Mutations in a minibinder directed at the PhoP regulatory domain

The target is the response regulatory domain of PhoP, the alkaline phosphatase synthesis transcriptional regulatory protein of Bacillus subtilis. The site spans a helical face of the domain and its adjoining loops.

Target sequence: KILVVDDEESIVTLLQYNLERSGYDVITASDGEEALKKAETEKPDLIVLDVMLPKLDGIEVCKQLRQQKLMFPILMLTAKDEEFDKVLGLELGADDYMTKPFSPREVNARVKAIL

Starting minibinder, 69 residues: QPPFPFLLRFARAEGNEDAVRIVEHLRELYEGRLYAELLRDAGEYLEQNEEDFKVRFLIELIIDEAESQ

Predicted structure:
């Protein structure tokens, strides 16, 4: 089960379609508050987490999950070349980062490597 | 299972008529089992459309499907 978090509906649609074709069950959230709630209730095997989210951004979501000792594997989605955000996310316990734009193959490879 | 119905619905929902046309063209090549031509035309489209991440994602799904044949 993979939780996909992005406030852009079309990105969620593409990611969900791609991951479901690869055999994963996908659940979705459109903001950081929903992401925290679903992570706690649904207990996903991996979270694909956009940094730029309304209400609670992805860095804060990652921070709060780790503060609660919820060690779900996290793949962060970042804007191009935001090295500072990548370092901060990894220091807070994210497992990997992927920059936009990304391909279906890149998504699948990184998800497989984490799992 | 080929991704074309989803891709066409997605492209139409985005209002991207150029994307609809290329997806329909690639579908015709795929149904005709013209995979080498499909890969060539898809690659040329990607070279001409480097900035549209969503369209590129769609075209790469088609390429992956054709390469699995």
């Amino acid at each position: 089960k993979i939780l996909v978090v992005d406030d852009e509906e079309s990105i969620v649609t593409l990611l969900q379609y791609n991951l479901e074709r690869s055999g994963y069950d996908v659940i979705t959230a459109s903001d950081g508050e929903e992401a925290l709630k679903k992570a706690e209730t649904e207990k996903p095997d991996l979270i694909v987490l956009d940094v730029m989210l309304p209400k609670l951004d992805g860095i804060e979501v990652c921070k709060q999950l780790r503060q609660q000792k919820l060690m779900f594997p996290i793949l962060m989605l970042t804007a191009k070349d935001e090295e500072f955000d990548k370092v901060l996310g990894l220091e807070l316990g994210a497992d990997d980062y992927m920059t936009k734009p990304f391909s279906p193959r890149e998504v699948n490879a990184r998800v497989k490597a984490i799992l | 299972q080929p991704p074309f119905p989803f891709l066409l619905r997605f492209a139409r929902a985005e209002g991207n008529e150029d994307a609809v046309r290329i997806v329909e063209h690639l579908r015709e090549l795929y149904e005709g089992r013209l995979y080498a031509e499909l890969l060539r035309d898809a690659g040329e489209y990607l070279e001409q459309n480097e900035e549209d991440f969503k369209v590129r994602f769609l075209i790469e799904l088609i390429i992956d499907e054709a390469e699995s044949q």

On the target, Ser10, Ile11, Thr13, Leu14, Leu15, Tyr17, Asn18 and Arg21 form a helical surface. Lys80 and the stretch from Lys100 to Ser103 lie in loops, followed by the helical Pro104 and Arg105. The binder faces this site mainly with helices 1 and 4. All structures and binding outcomes described here are computed, not measured. Each design is built on the best one so far, called the template, and is compared with it.

For Phe53Gln, the predicted change in binding is negligible. Phe53, on binder helix 4, rests against target Ile11, Pro101 and Phe102. Glutamine keeps these partners and adds a hydrogen bond to the Phe102 backbone, which may compensate for the missing aromatic ring. Elsewhere, binder Glu65 loses its salt bridge to target Arg21. The template keeps Phe53.

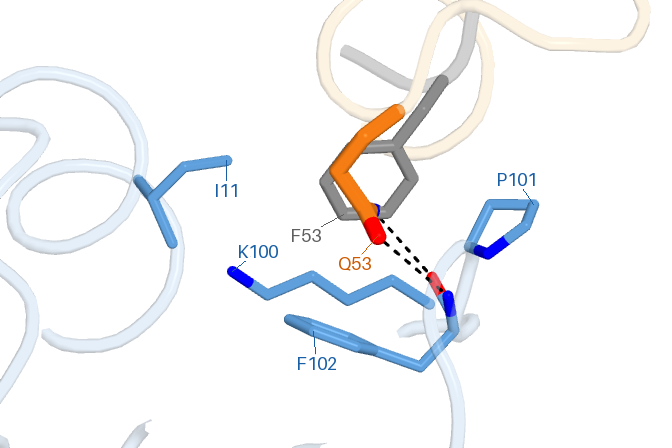
Phe53Gln is shown with the old side chain in gray, the new one in orange, and target Ile11, Lys100, Pro101 and Phe102 in blue. Here and below, any dashes link polar atoms that lie close in one sampled model; a bond that most other predictions lack is treated as absent in the text.

The Phe57Val design shows a loss in predicted affinity. From helix 4, binder Phe57 spans target Leu14, Asn18, Phe102, Ser103 and Pro104, whereas valine reaches only Leu14, Phe102 and Pro104. Valine is short and branches next to the backbone, so it probably underfills this largely nonpolar patch and suits the helix less well. The mutation is not kept.

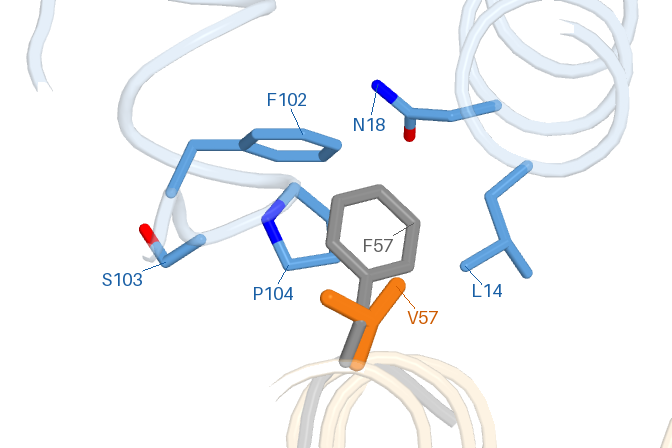
Phe57Val is shown with target Leu14, Asn18, Phe102, Ser103 and Pro104.

Glu60Asn on the binder leaves predicted binding about level with the template. Both side chains at this helix 4 position lie against target Pro104. Glutamate forms no salt bridge to the target here, which may be why its charge is dispensable. The template is unchanged.

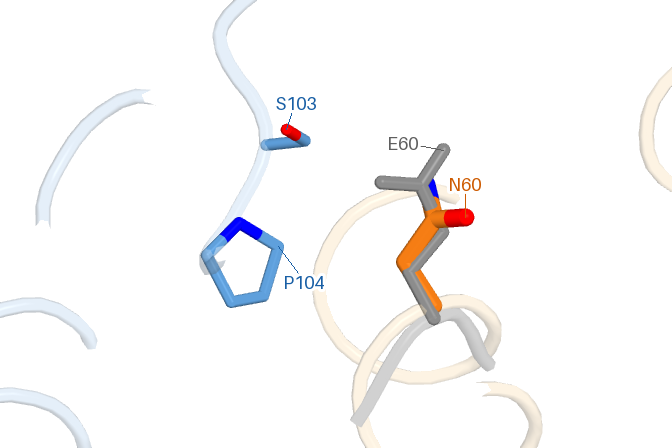
Glu60Asn is shown beside target Ser103 and Pro104.

With Leu61Tyr, modelled affinity is probably diminished. Leu61 on binder helix 4 contacts target Tyr17 and Pro104. Tyrosine retains both, extends to target Arg21 and Asn18, and hydrogen bonds to the latter. However, binder Phe53 loses contact with target Phe102, so the larger ring may shift how the helix sits. Leu61 stays.

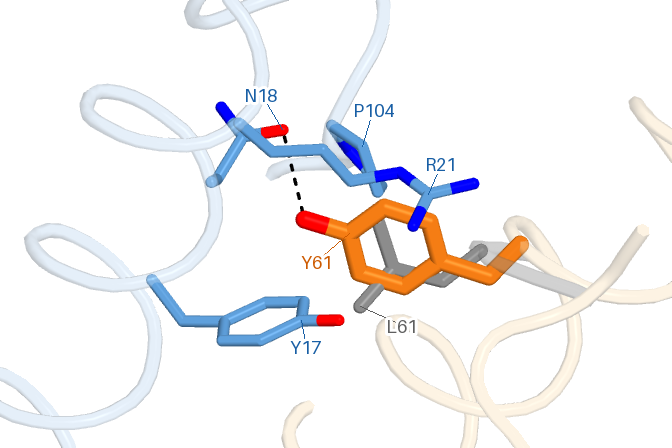
Leu61Tyr is shown with target Tyr17, Asn18, Arg21 and Pro104.

Asp64Glu is expected to leave binding much as it is. Asp64, on binder helix 4, forms a salt bridge with target Arg105. Glutamate preserves the bridge and also lays its longer chain against the arginine. Either acid apparently serves, and the template keeps aspartate.

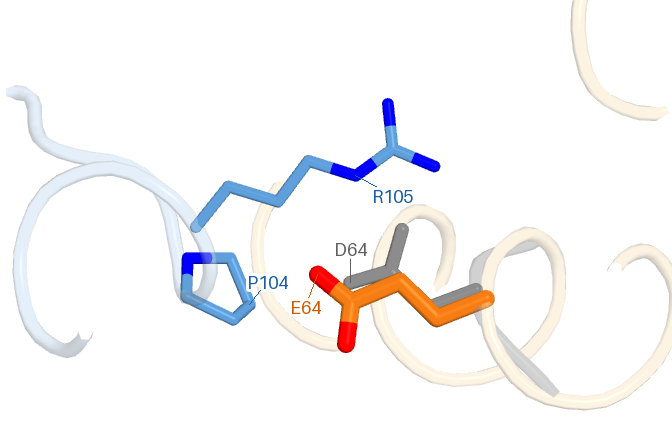
Asp64Glu is shown beside target Pro104 and Arg105.

For Lys54Ile, the prediction is that binding probably weakens. Lys54 on binder helix 4 makes a salt bridge with target Glu8 and a hydrogen bond to Ser10, while lying along Ser10, Ile11 and Leu14. Isoleucine retains the packing but can make neither polar interaction, a plausible cost. Binder Phe10 also loses contact with target Thr13 and Leu14. The mutation is set aside.

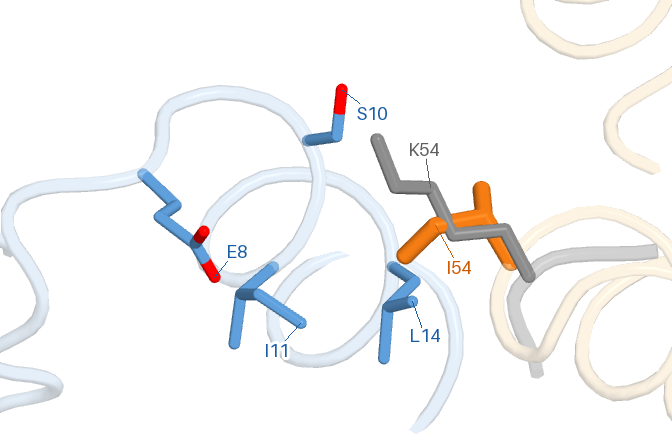
Lys54Ile is shown with target Glu8, Ser10, Ile11 and Leu14.

For Lys54His, the computed change in binding is a decrease. Histidine keeps the hydrogen bond to target Ser10 and the contact with Ile11, but gives up the Glu8 salt bridge and the contact with Leu14. Binder Phe10 again separates from target Thr13 and Leu14. The two replacements suggest that lysine's reach and charge suit this position and help helix 1 sit closely. Lys54 remains.

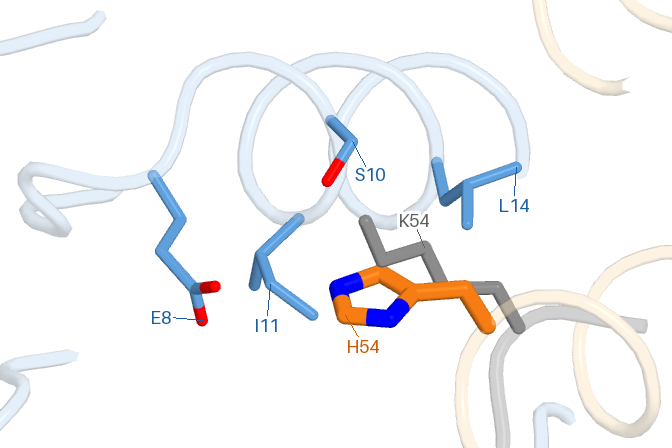
Lys54His is shown with target Glu8, Ser10, Ile11 and Leu14.

The Phe10Met design, modelled against the target, loses affinity. Phe10 on binder helix 1 covers target Ser10, Thr13 and Leu14. Methionine misses Thr13, and binder Phe6 loses contact with target Tyr17, although helix 4 gains some contacts. A broad, rigid ring probably covers this helical surface better than a flexible chain. Phe10 is retained.

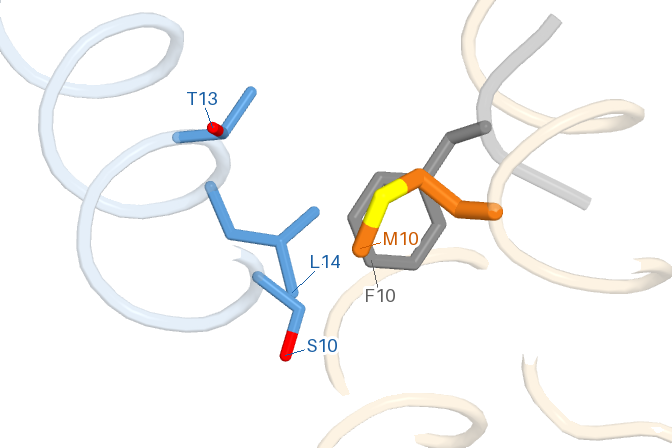
Phe10Met is shown against target Ser10, Thr13 and Leu14.

Glu14Ser on the binder lowers predicted binding relative to the template. Glu14, on helix 1, only grazes target Ser10, and serine makes no consistent target contact. That small difference does not explain the result. The effect may be indirect, since contacts rearrange elsewhere, with binder Phe6, Phe10 and Lys54 losing their packing against target Tyr17, Thr13 and Ser10, respectively. Glu14 stays.

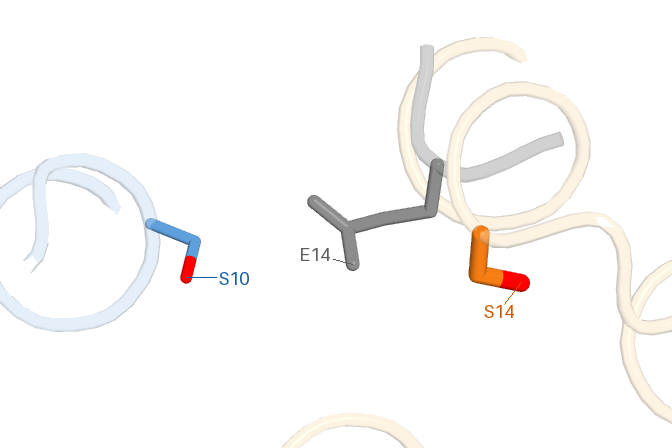
Glu14Ser is shown near target Ser10.

With Glu60Gly, predicted affinity improves over the template. Glutamate lies against target Pro104, which glycine scarcely reaches, but binder Arg56 now contacts target Pro101 and binder Phe57 reaches target Leu15. Asparagine also removed the charge and made little difference, so the likelier benefit is reduced bulk. Glycine usually destabilizes a helix, but here it may let helix 4 settle closer to the target. This design becomes the template.

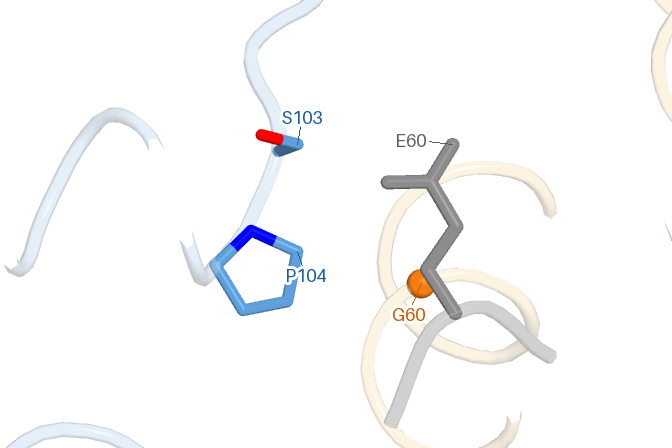
Glu60Gly is shown beside target Ser103 and Pro104.

Phe53Glu is expected to weaken binding greatly. Glutamate keeps contact with target Ile11 and Pro101 and exchanges Phe102 for Lys100, but places its negative charge near target Glu8. Because the similarly shaped, neutral glutamine was tolerated, charge repulsion and the cost of partly burying a carboxylate are likely causes. The mutation is not carried forward.

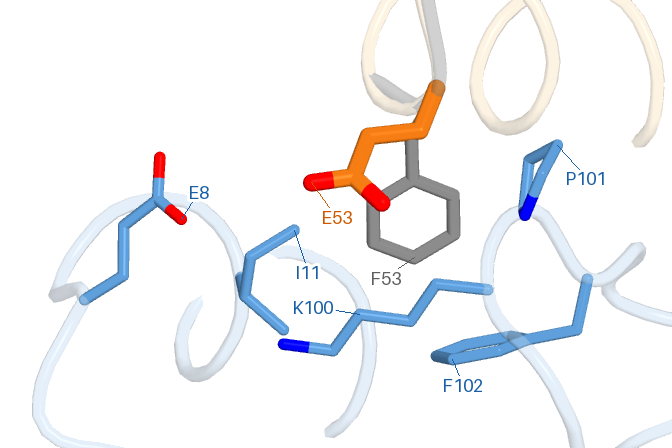
Phe53Glu is shown with target Glu8, Ile11, Lys100, Pro101 and Phe102.

For Asp64Tyr, the prediction is weaker binding. In the current template, binder Asp64 only brushes target Pro104 and Arg105. Tyrosine presses against both and hydrogen bonds to target Asn108, while binder Leu61 loses contact with target Tyr17. Removing a negative charge near the arginine may outweigh the added contacts, even without a close salt bridge in this template. Asp64 is retained.

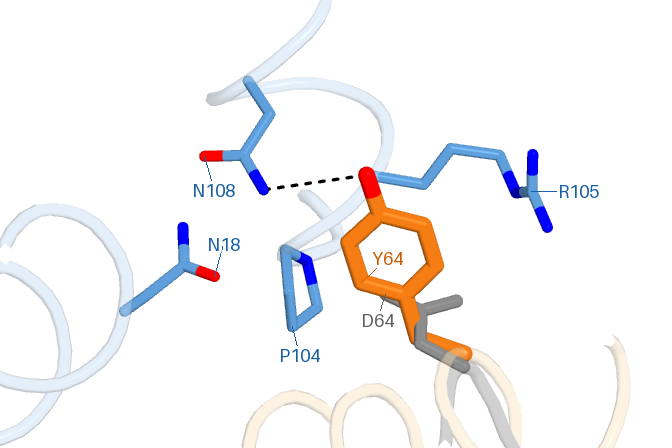
Asp64Tyr is shown with target Asn18, Pro104, Arg105 and Asn108.

For Phe53Met, the computed change in binding is an increase. Methionine preserves the contacts with target Ile11, Pro101 and Phe102 and adds Lys100, while binder Phe57 gains target Val107. A flexible, nonpolar chain may follow the target loop better than a rigid ring, without bringing a charge near target Glu8. Met53 joins Gly60 in the template.

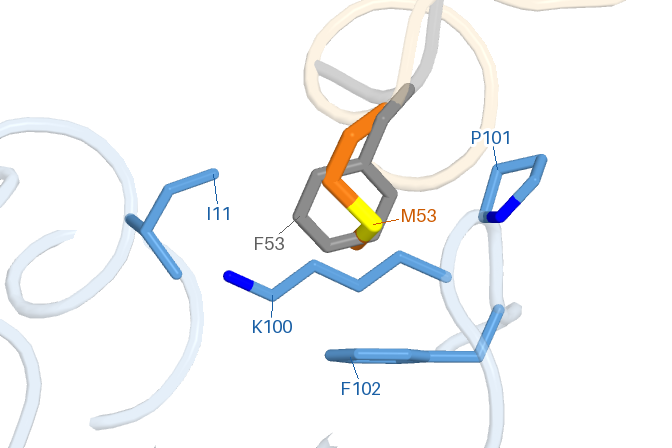
Phe53Met is shown with target Ile11, Lys100, Pro101 and Phe102.

The Glu51Asp design shows a slight gain in predicted affinity. Glu51, in a binder loop, forms a salt bridge with target Lys80. In this model the shorter aspartate lacks that bridge and only skims target Pro101, so the contacts do not account for the gain. Asp51 is carried forward.

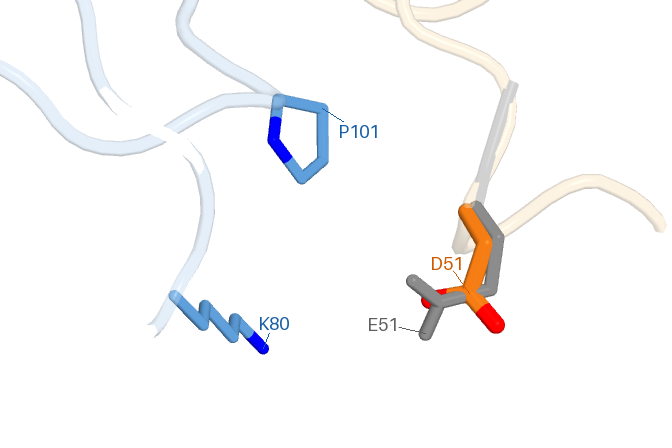
Glu51Asp is shown near target Lys80 and Pro101.

Phe57Leu on the binder raises predicted binding slightly above the template. Leucine keeps target Leu14, Leu15, Phe102 and Pro104, gives up Asn18, Ser103 and Val107, and gains Ile11. Binder Lys54 also loses contact with target Leu14. Leucine reaches farther than valine and favors a helix, so it may fill the nonpolar center of the site without needing a ring. The mutation is kept.

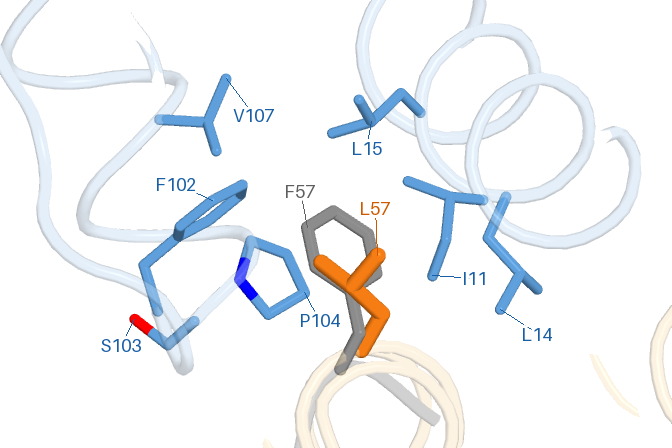
Phe57Leu is shown with target Ile11, Leu14, Leu15, Phe102, Ser103, Pro104 and Val107.

The best design overall is Glu51Asp + Phe53Met + Phe57Leu + Glu60Gly. Its predicted binding is far better than that of the starting design, and its interface is modelled with confidence. In the final model, binder Asp51 does form a salt bridge with target Lys80, while binder Lys54 touches target Ser10 and Ile11 without bridging to Glu8. These ion pairs therefore vary between models and should be read cautiously.

Final sequence: QPPFPFLLRFARAEGNEDAVRIVEHLRELYEGRLYAELLRDAGEYLEQNEDDMKVRLLIGLIIDEAESQ

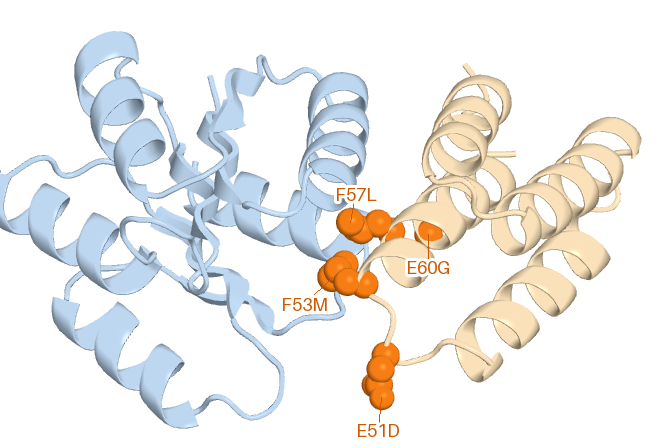
The final complex is shown with the target in pale blue, the binder in pale orange, and the side chains that differ from the start as orange spheres.

The predictions favor a binder with a nonpolar center: methionine at position 53 against target Ile11 and the Lys100 to Phe102 loop, and leucine, or nearly as well phenylalanine, at 57 among target Leu14, Leu15, Phe102 and Pro104. Around this center, they favor phenylalanine at binder position 10, glycine at 60, lysine at 54 and probably leucine at 61. At the rim, acidic binder residues 51, 64, 65 and 67 meet target Lys80, Arg105 and Arg21, with aspartate slightly preferred at 51 and either acid accepted at 64. Positions 65 and 67 were not varied, nor were binder Pro3 and Phe6, which lie against target Tyr17. The predictions argue most strongly against a negative charge at binder position 53. They also disfavor valine at 57, methionine at 10, serine at 14, histidine and probably isoleucine at 54, and tyrosine at 64 and probably 61, even though both tyrosines add contacts.